Client: A tyrosine lies in the midst of the site on my target, a DUF6988 family protein from Vibrio, and I have a 79-residue minibinder against it.

The target sequence, possibly a single domain: MTTIEKSFELSKDISKSLEGLTTSSDDKLLFPGLFHSLVIEHHRSIIVLCERQLYSSAASLIRPVFESYVKGLWFAEFAEESDFEKLRNDEFNKEFFKLVNALDKKIIMALKQQKNDIGLI

The starting binder: NFKRFFRNLYKFLVDRIQKKVSNKEIKKELEKVAESSDNFEEQIDALRELLKAVQERGDSDEDVFFVFSFLSFYLLVIL

This is the structural model for those sequences.
């Protein structure tokens, strides 16, 4: 079995494992869960489209997968209440590259805090 | 462009799961993924063991959510 085939089987198993997962009524769990569900759904769609040799359609979903993942991570780890309020009102319109840059800055700060906690050289 | 971002994101996700996930078996399997070196097949095998540990031990919604966030990251990287 090729590495690519192993990767597709893993993603199918992940998707199957998520099918019964219930989401919380807590917005801080619900919204990240919804975005991660979109990631898995779009990934599964890419697999199906590639199996049908519809490669251009499959490629069109790559950015939606990335966008859904980034939003899921933002709302799980870094979003403020004002971000949640905007999302509930369909007013969360942050441009994708601005969101990626903001997320990158937060990740870098978190990694620096980890180094300081262990007494860096 | 995005290689540094994904590398830092990987480190962040591993650290976050290790600090927040209480289940020892899930932490053990995550450490195996983090210790996988250059071998993509070893990483896939470790991720399958991590998924199996979550399916058997799903102790809390937060533990499961962080593991699925990591697994979703892996799906993104292989695209």
């Amino acid at each position: 079995m090729t590495t690519i085939e192993k990767s597709f089987e893993l993603s199918k198993d992940i998707s199957k494992s998520l099918e019964g997962l219930t989401t919380s009524s807590d917005d801080k769990l619900l919204f990240p869960g919804l975005f991660h569900s979109l990631v898995i759904e779009h990934h599964r769609s890419i697999i199906v489209l590639c199996e049908r040799q519809l490669y251009s359609s499959a490629a069109s979903l790559i950015r939606p997968v990335f966008e859904s993942y980034v939003k899921g991570l933002w709302f799980a780890e870094f979003a403020e209440e004002s971000d949640f309020e905007k999302l509930r009102n369909d007013e969360f319109n942050k441009e994708f590259f601005k969101l990626v840059n903001a997320l990158d800055k937060k990740i870098i700060m978190a990694l620096k805090q980890q180094k300081n906690d262990i007494g860096l050289i | 462009n995005f290689k540094r971002f994904f590398r830092n994101l990987y480190k962040f996700l591993v650290d976050r799961i290790q600090k927040k996930v209480s289940n020892k078996e899930i932490k053990k399997e995550l450490e195996k993924v983090a210790e996988s070196s250059d071998n993509f097949e070893e990483q896939i095998d470790a991720l399958r063991e991590l998924l199996k540990a979550v399916q058997e031990r799903g102790d809390s919604d937060e533990d499961v959510f962080f593991v699925f966030s990591f697994l979703s990251f892996y799906l993104l990287v292989i695209l």

Consultant: That tyrosine is Y69, where binder helices 1 and 4 both reach the target. Helix 1 also covers target F66, L103 and I107, while helix 3 lies along target K6, L10 and D13. Every structure and outcome here is computed, and none comes from a measurement. Each round compares binder substitutions with the baseline, the best design so far.

Client: What does F5A do in helix 1?

Consultant: It is predicted to be harmful, so F5 stays. The ring rests against target F66, V100, L103 and D104, a largely hydrophobic patch that alanine is probably too small to fill. The variant cannot be placed reliably, so its contacts are unknown.

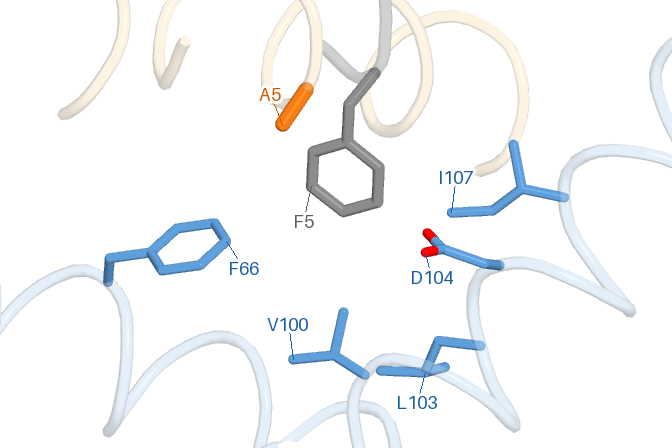
F5A near target F66, V100, L103, D104 and I107, with the old side chain gray, the new one orange and target residues blue. These views use one predicted model apiece and draw its polar contacts as dashes; only those that persist from model to model count as bonds in the text.

Client: And F40I/L79D, in helix 3 and at the binder's tail?

Consultant: The pair is predicted to be harmless, but without a gain it is left out. Binder I40 leans on target T3, which F40 only grazes. Aspartate gives up the leucine's contacts with target H43, I46 and V65, so the tail appears to tolerate change.

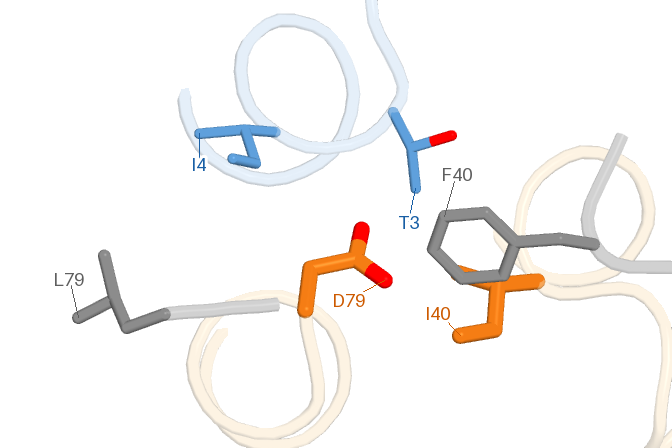
L79D and F40I with target T3 and I4, the old binder overlaid on the new pose.

Client: How about L47Y/F68Y, in helices 3 and 4?

Consultant: This round is predicted to be neutral, and the baseline stands. Binder Y47 meets target L10 as leucine does. Binder Y68 keeps the ring against target S17, L18 and L21 and adds a hydrogen bond to S17, with no evident net benefit.

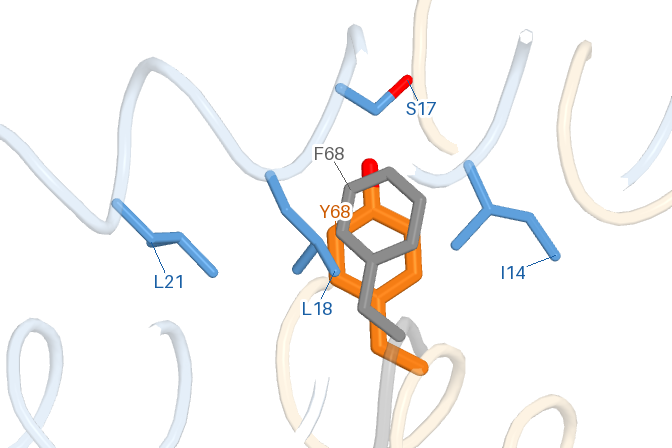
F68Y beside target I14, S17, L18 and L21.

Client: What happens with L76G in helix 4?

Consultant: It is predicted to be harmless, though it is not adopted. Glycine loses the leucine's packing against target V65, F66 and Y69, and usually destabilizes helices too. The contacts do not explain the tolerance.

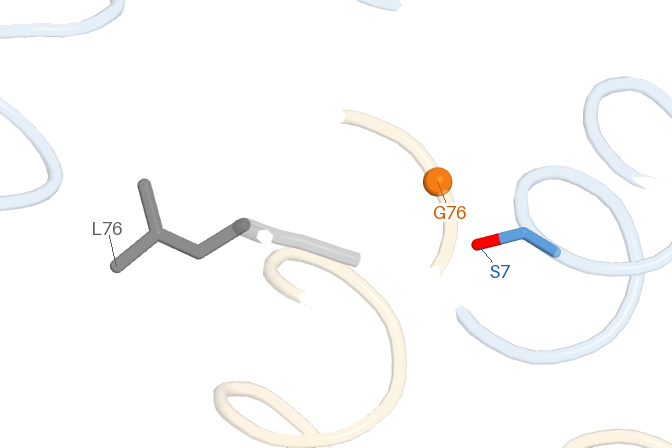
L76G with target S7, the old binder overlaid on the new pose.

Client: And E41D/F65V, in helices 3 and 4?

Consultant: Together they are predicted to be helpful, and both enter the baseline. Binder position 41 trades a salt bridge with target K6 for a hydrogen bond to T3. The valine keeps target P32 and A76, leaves H36 and reaches L21 and L29, while binder S72 gains a hydrogen bond to H36. A smaller side chain may let helix 4 settle better, but neither substitution can be credited alone.

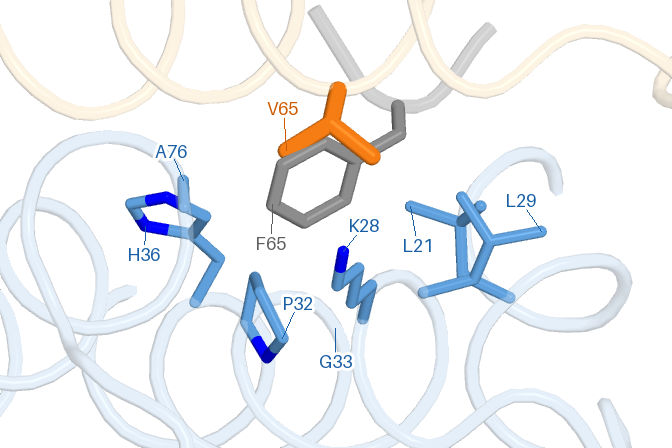
F65V among target L21, K28, L29, P32, G33, H36 and A76.

Client: What about F5N/L9V, both in helix 1?

Consultant: That combination is predicted to be harmful and is dropped. Asparagine finds no lasting contact where binder F5 covers a hydrophobic patch, and position 9 shifts from target Y69 and I107 to A110. As with F5A, losing the ring is a plausible cause, though the valine may contribute.

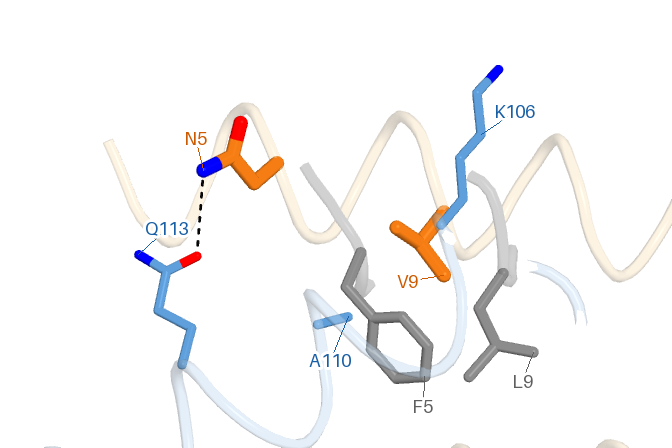
F5N and L9V with target K106, A110 and Q113, the old binder overlaid on the new pose.

Client: How does L47N/S72N fare, in helices 3 and 4?

Consultant: It is predicted to make little difference, so the baseline holds. Binder N47 still touches target L10. Binder N72 keeps the serine's contacts with target H36 and Y69, adding V39 and a hydrogen bond to the H36 backbone. Extra contacts need not mean a better design.

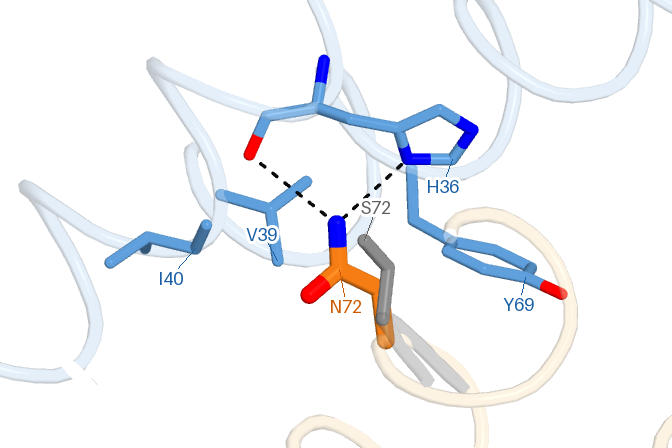
S72N beside target H36, V39, I40 and Y69.

Client: And F2M, at the start of helix 1?

Consultant: Methionine is predicted to be helpful and is carried forward. Both side chains lie against target F66, and the flexible one may simply fit better. Target E77 also gains a salt bridge with binder K20 while losing its packing with binder R16 and F66, so the benefit could be indirect.

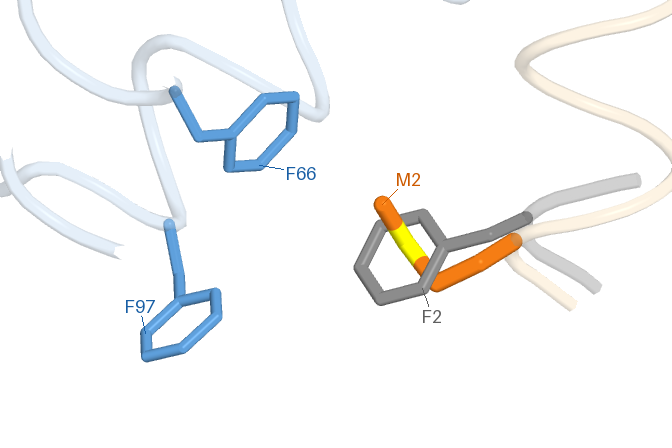
F2M near target F66 and F97.

Client: What comes of K20Y/F73N, in helices 1 and 4?

Consultant: The pair is predicted to be very harmful, and neither is kept. Tyrosine forfeits the salt bridge to target E77. Binder N73 still meets target Y69, but offers a small polar amide in place of an aromatic face. Either loss could matter, and binder F12 also slips off target E77 and F78.

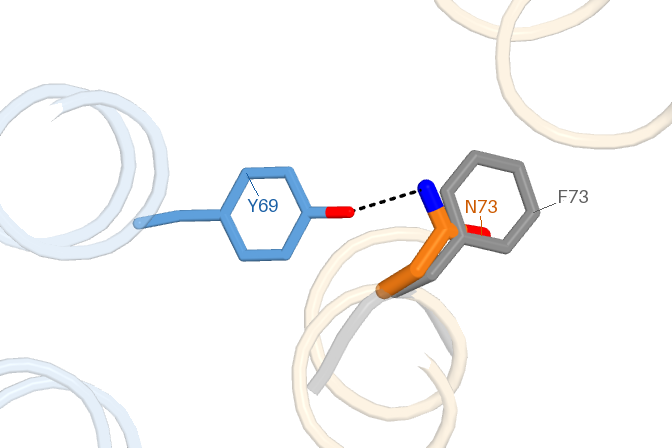
F73N beside target Y69.

Client: What about F40W/V64T, in helices 3 and 4?

Consultant: These are predicted to be helpful, and both join the baseline. Each keeps its partner, target T3 for position 40 and target L21 for position 64. Elsewhere, binder D15 gains a hydrogen bond to target Q114, and binder S60 settles against target G20. That suggests a subtle reseating, attributable only to the pair.

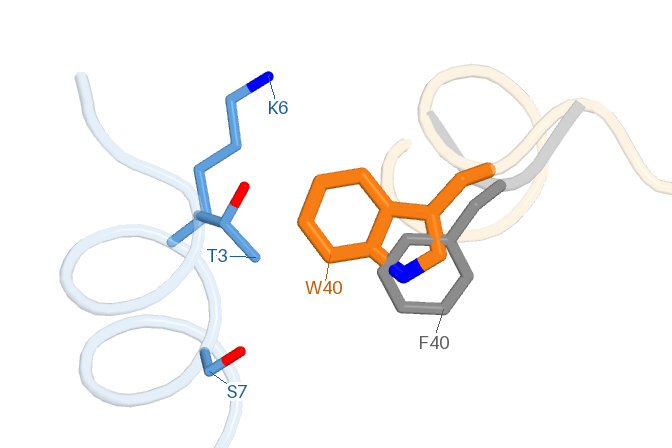
F40W near target T3, K6 and S7.

Client: And V65L in helix 4?

Consultant: It is predicted to be strongly harmful, so valine remains. Leucine retains target L29, P32 and A76 but loses L21. In the nearby binder loop, D61 moves against target L29 and S60 leaves target G20. Since phenylalanine also misses L21, compact valine seems the better shape here.

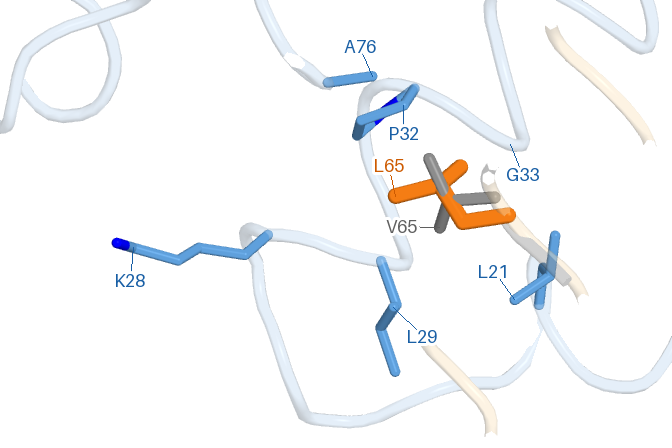
V65L among target L21, K28, L29, P32, G33 and A76.

Client: What does F12K do in helix 1?

Consultant: Lysine is predicted to be very harmful and is rejected. The phenylalanine spans target E77, F78, I107 and A110, of which lysine keeps only I107. Binder M2 and F5 also come away from target F66, so the ring probably helps position the whole helix.

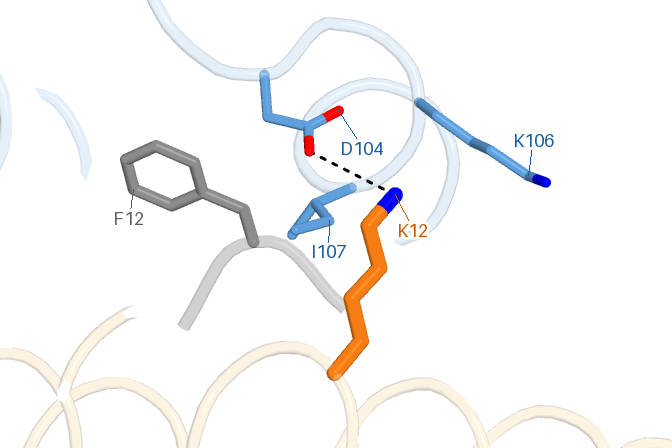
F12K with target D104, K106 and I107, the old binder overlaid on the new pose.

Client: How about R4F/L71W, in helices 1 and 4?

Consultant: This round is predicted to be severely harmful, leaving the baseline unchanged. Binder R4's salt bridge to target D104 disappears, and phenylalanine finds no stable partner. Tryptophan extends from the leucine's partner, target I14, to L10, S11 and I40, while binder S60 loses target G20. The lost charge pair, crowding by the indole, or both could be responsible.

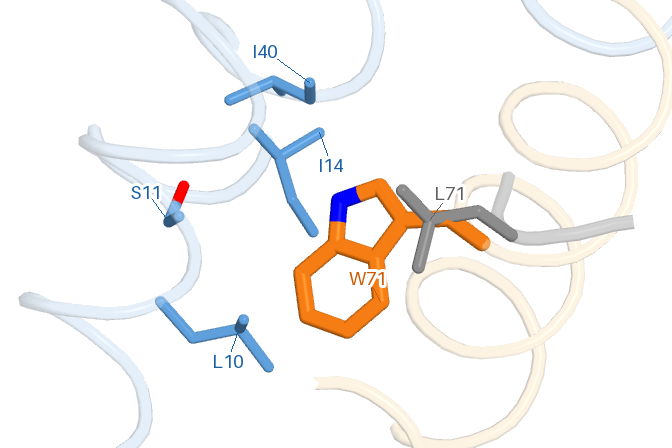
L71W among target L10, S11, I14 and I40.

Client: And D61E/F68I, in helix 4 and the loop before it?

Consultant: They are predicted to be very harmful and are discarded. Binder D61 only brushes target L21 and L29, whereas glutamate presses on L29. Isoleucine keeps target I14, S17, L18 and H36 but lacks the ring's reach to L21 and I40. Binder S60 and T64 lose target G20 and L21 respectively, suggesting that this end of the helix is displaced.

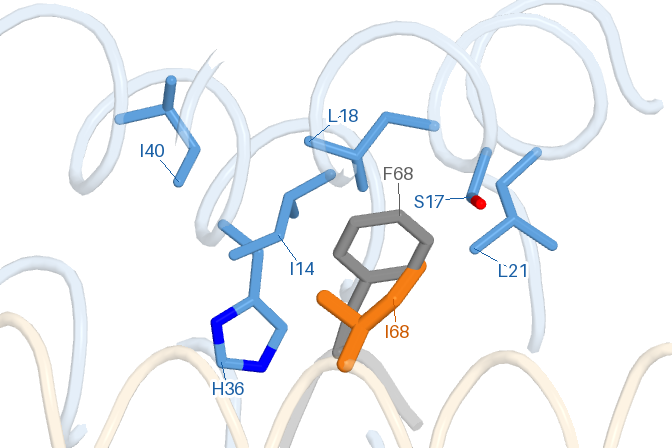
F68I among target I14, S17, L18, L21, H36 and I40.

Client: What happens with N8W in helix 1?

Consultant: Tryptophan is predicted to be highly harmful, so N8 stays. The asparagine sits against target L111, but the indole meets K106 instead. Binder M2, R4 and F5 lose target F66, D104 and L103 respectively, as though the bulk pushes helix 1 out of place.

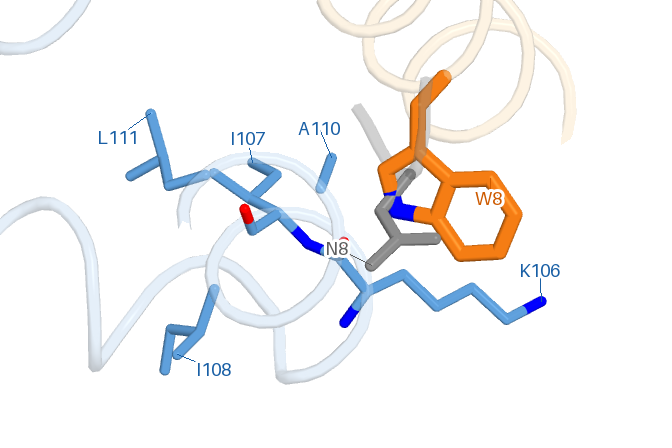
N8W near target K106, I107, I108, A110 and L111.

Client: And D61Q alone, in the loop?

Consultant: It is predicted to be very harmful, and aspartate is retained. Glutamine lies against target L29 and hydrogen-bonds to the G20 backbone, yet binder S60 loses G20 and binder W40 loses target T3. Glutamate brings a similar loop pattern, so a longer side chain here probably disturbs the fit, charged or not.

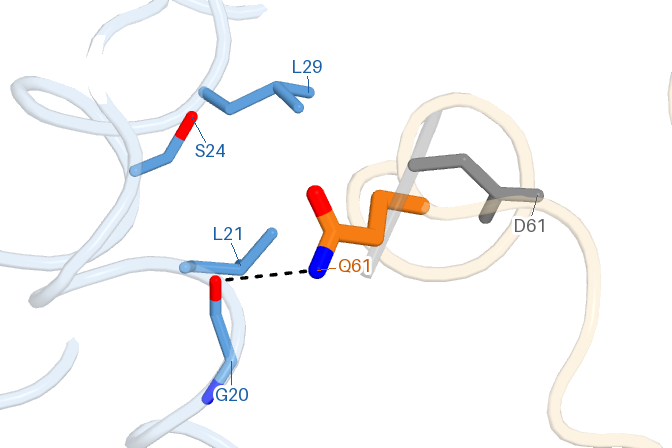
D61Q near target G20, L21, S24 and L29.

Client: What about Q55H in helix 3?

Consultant: Histidine is predicted to be harmless, with no advantage that would alter the baseline. The glutamine touches and hydrogen-bonds to target S17, while histidine makes no persistent contact. That bond appears to contribute little.

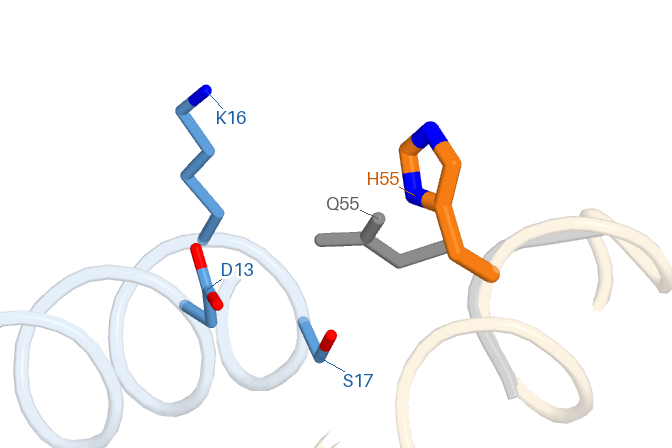
Q55H near target D13, K16 and S17.

Client: And L13Y/W40P, in helices 1 and 3?

Consultant: The pair is predicted to be helpful and is adopted. Binder L13 scarcely reaches target Y69 and L73, whereas tyrosine both rests on Y69 and hydrogen-bonds to it. Proline nearly gives up the tryptophan's contact with target T3. The tyrosine pairing is an appealing explanation, but no variant separates the two substitutions.

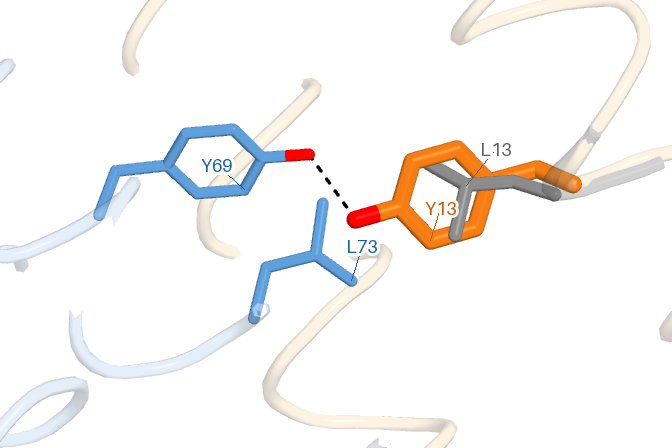
L13Y beside target Y69 and L73.

Client: Which design is best overall?

Consultant: The one carrying F2M/L13Y/F40P/E41D/V64T/F65V. It is predicted to be far better than the start, and its interface is modelled with confidence.

Its sequence: NMKRFFRNLYKFYVDRIQKKVSNKEIKKELEKVAESSDNPDEQIDALRELLKAVQERGDSDEDTVFVFSFLSFYLLVIL

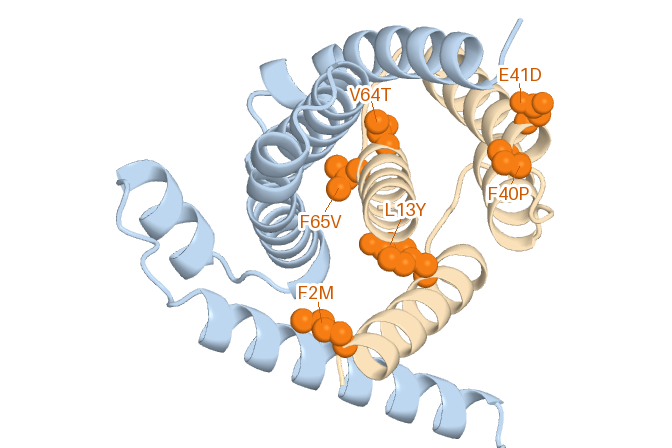
The whole final complex, with the target pale blue, the binder pale orange and side chains that differ from the start as orange spheres.

Client: So what does this target want from a binder?

Consultant: On binder helix 1, the predictions favor aromatic rings at 5 and 12 over the hydrophobic surface around target F66, L103 and I107, and methionine at 2. On helix 4, they favor compact valine at 65, against target L21, L29, P32 and A76.

Evidence from paired substitutions is less certain. It points to tyrosine at binder 13 and phenylalanine at 73 against target Y69, a ring at 68, leucine at 71, and arginine at 4 facing target D104. Binder D41 and T64 also arrive in favorable pairs, while positions 40, 47, 55, 72, 76 and 79 tolerate the changes tried.

The predictions argue against small or polar residues at binder 5, lysine at 12, tryptophan at 8, and longer side chains at 61 or 65. They favor keeping the helices and loop seated over adding a contact that displaces its neighbors.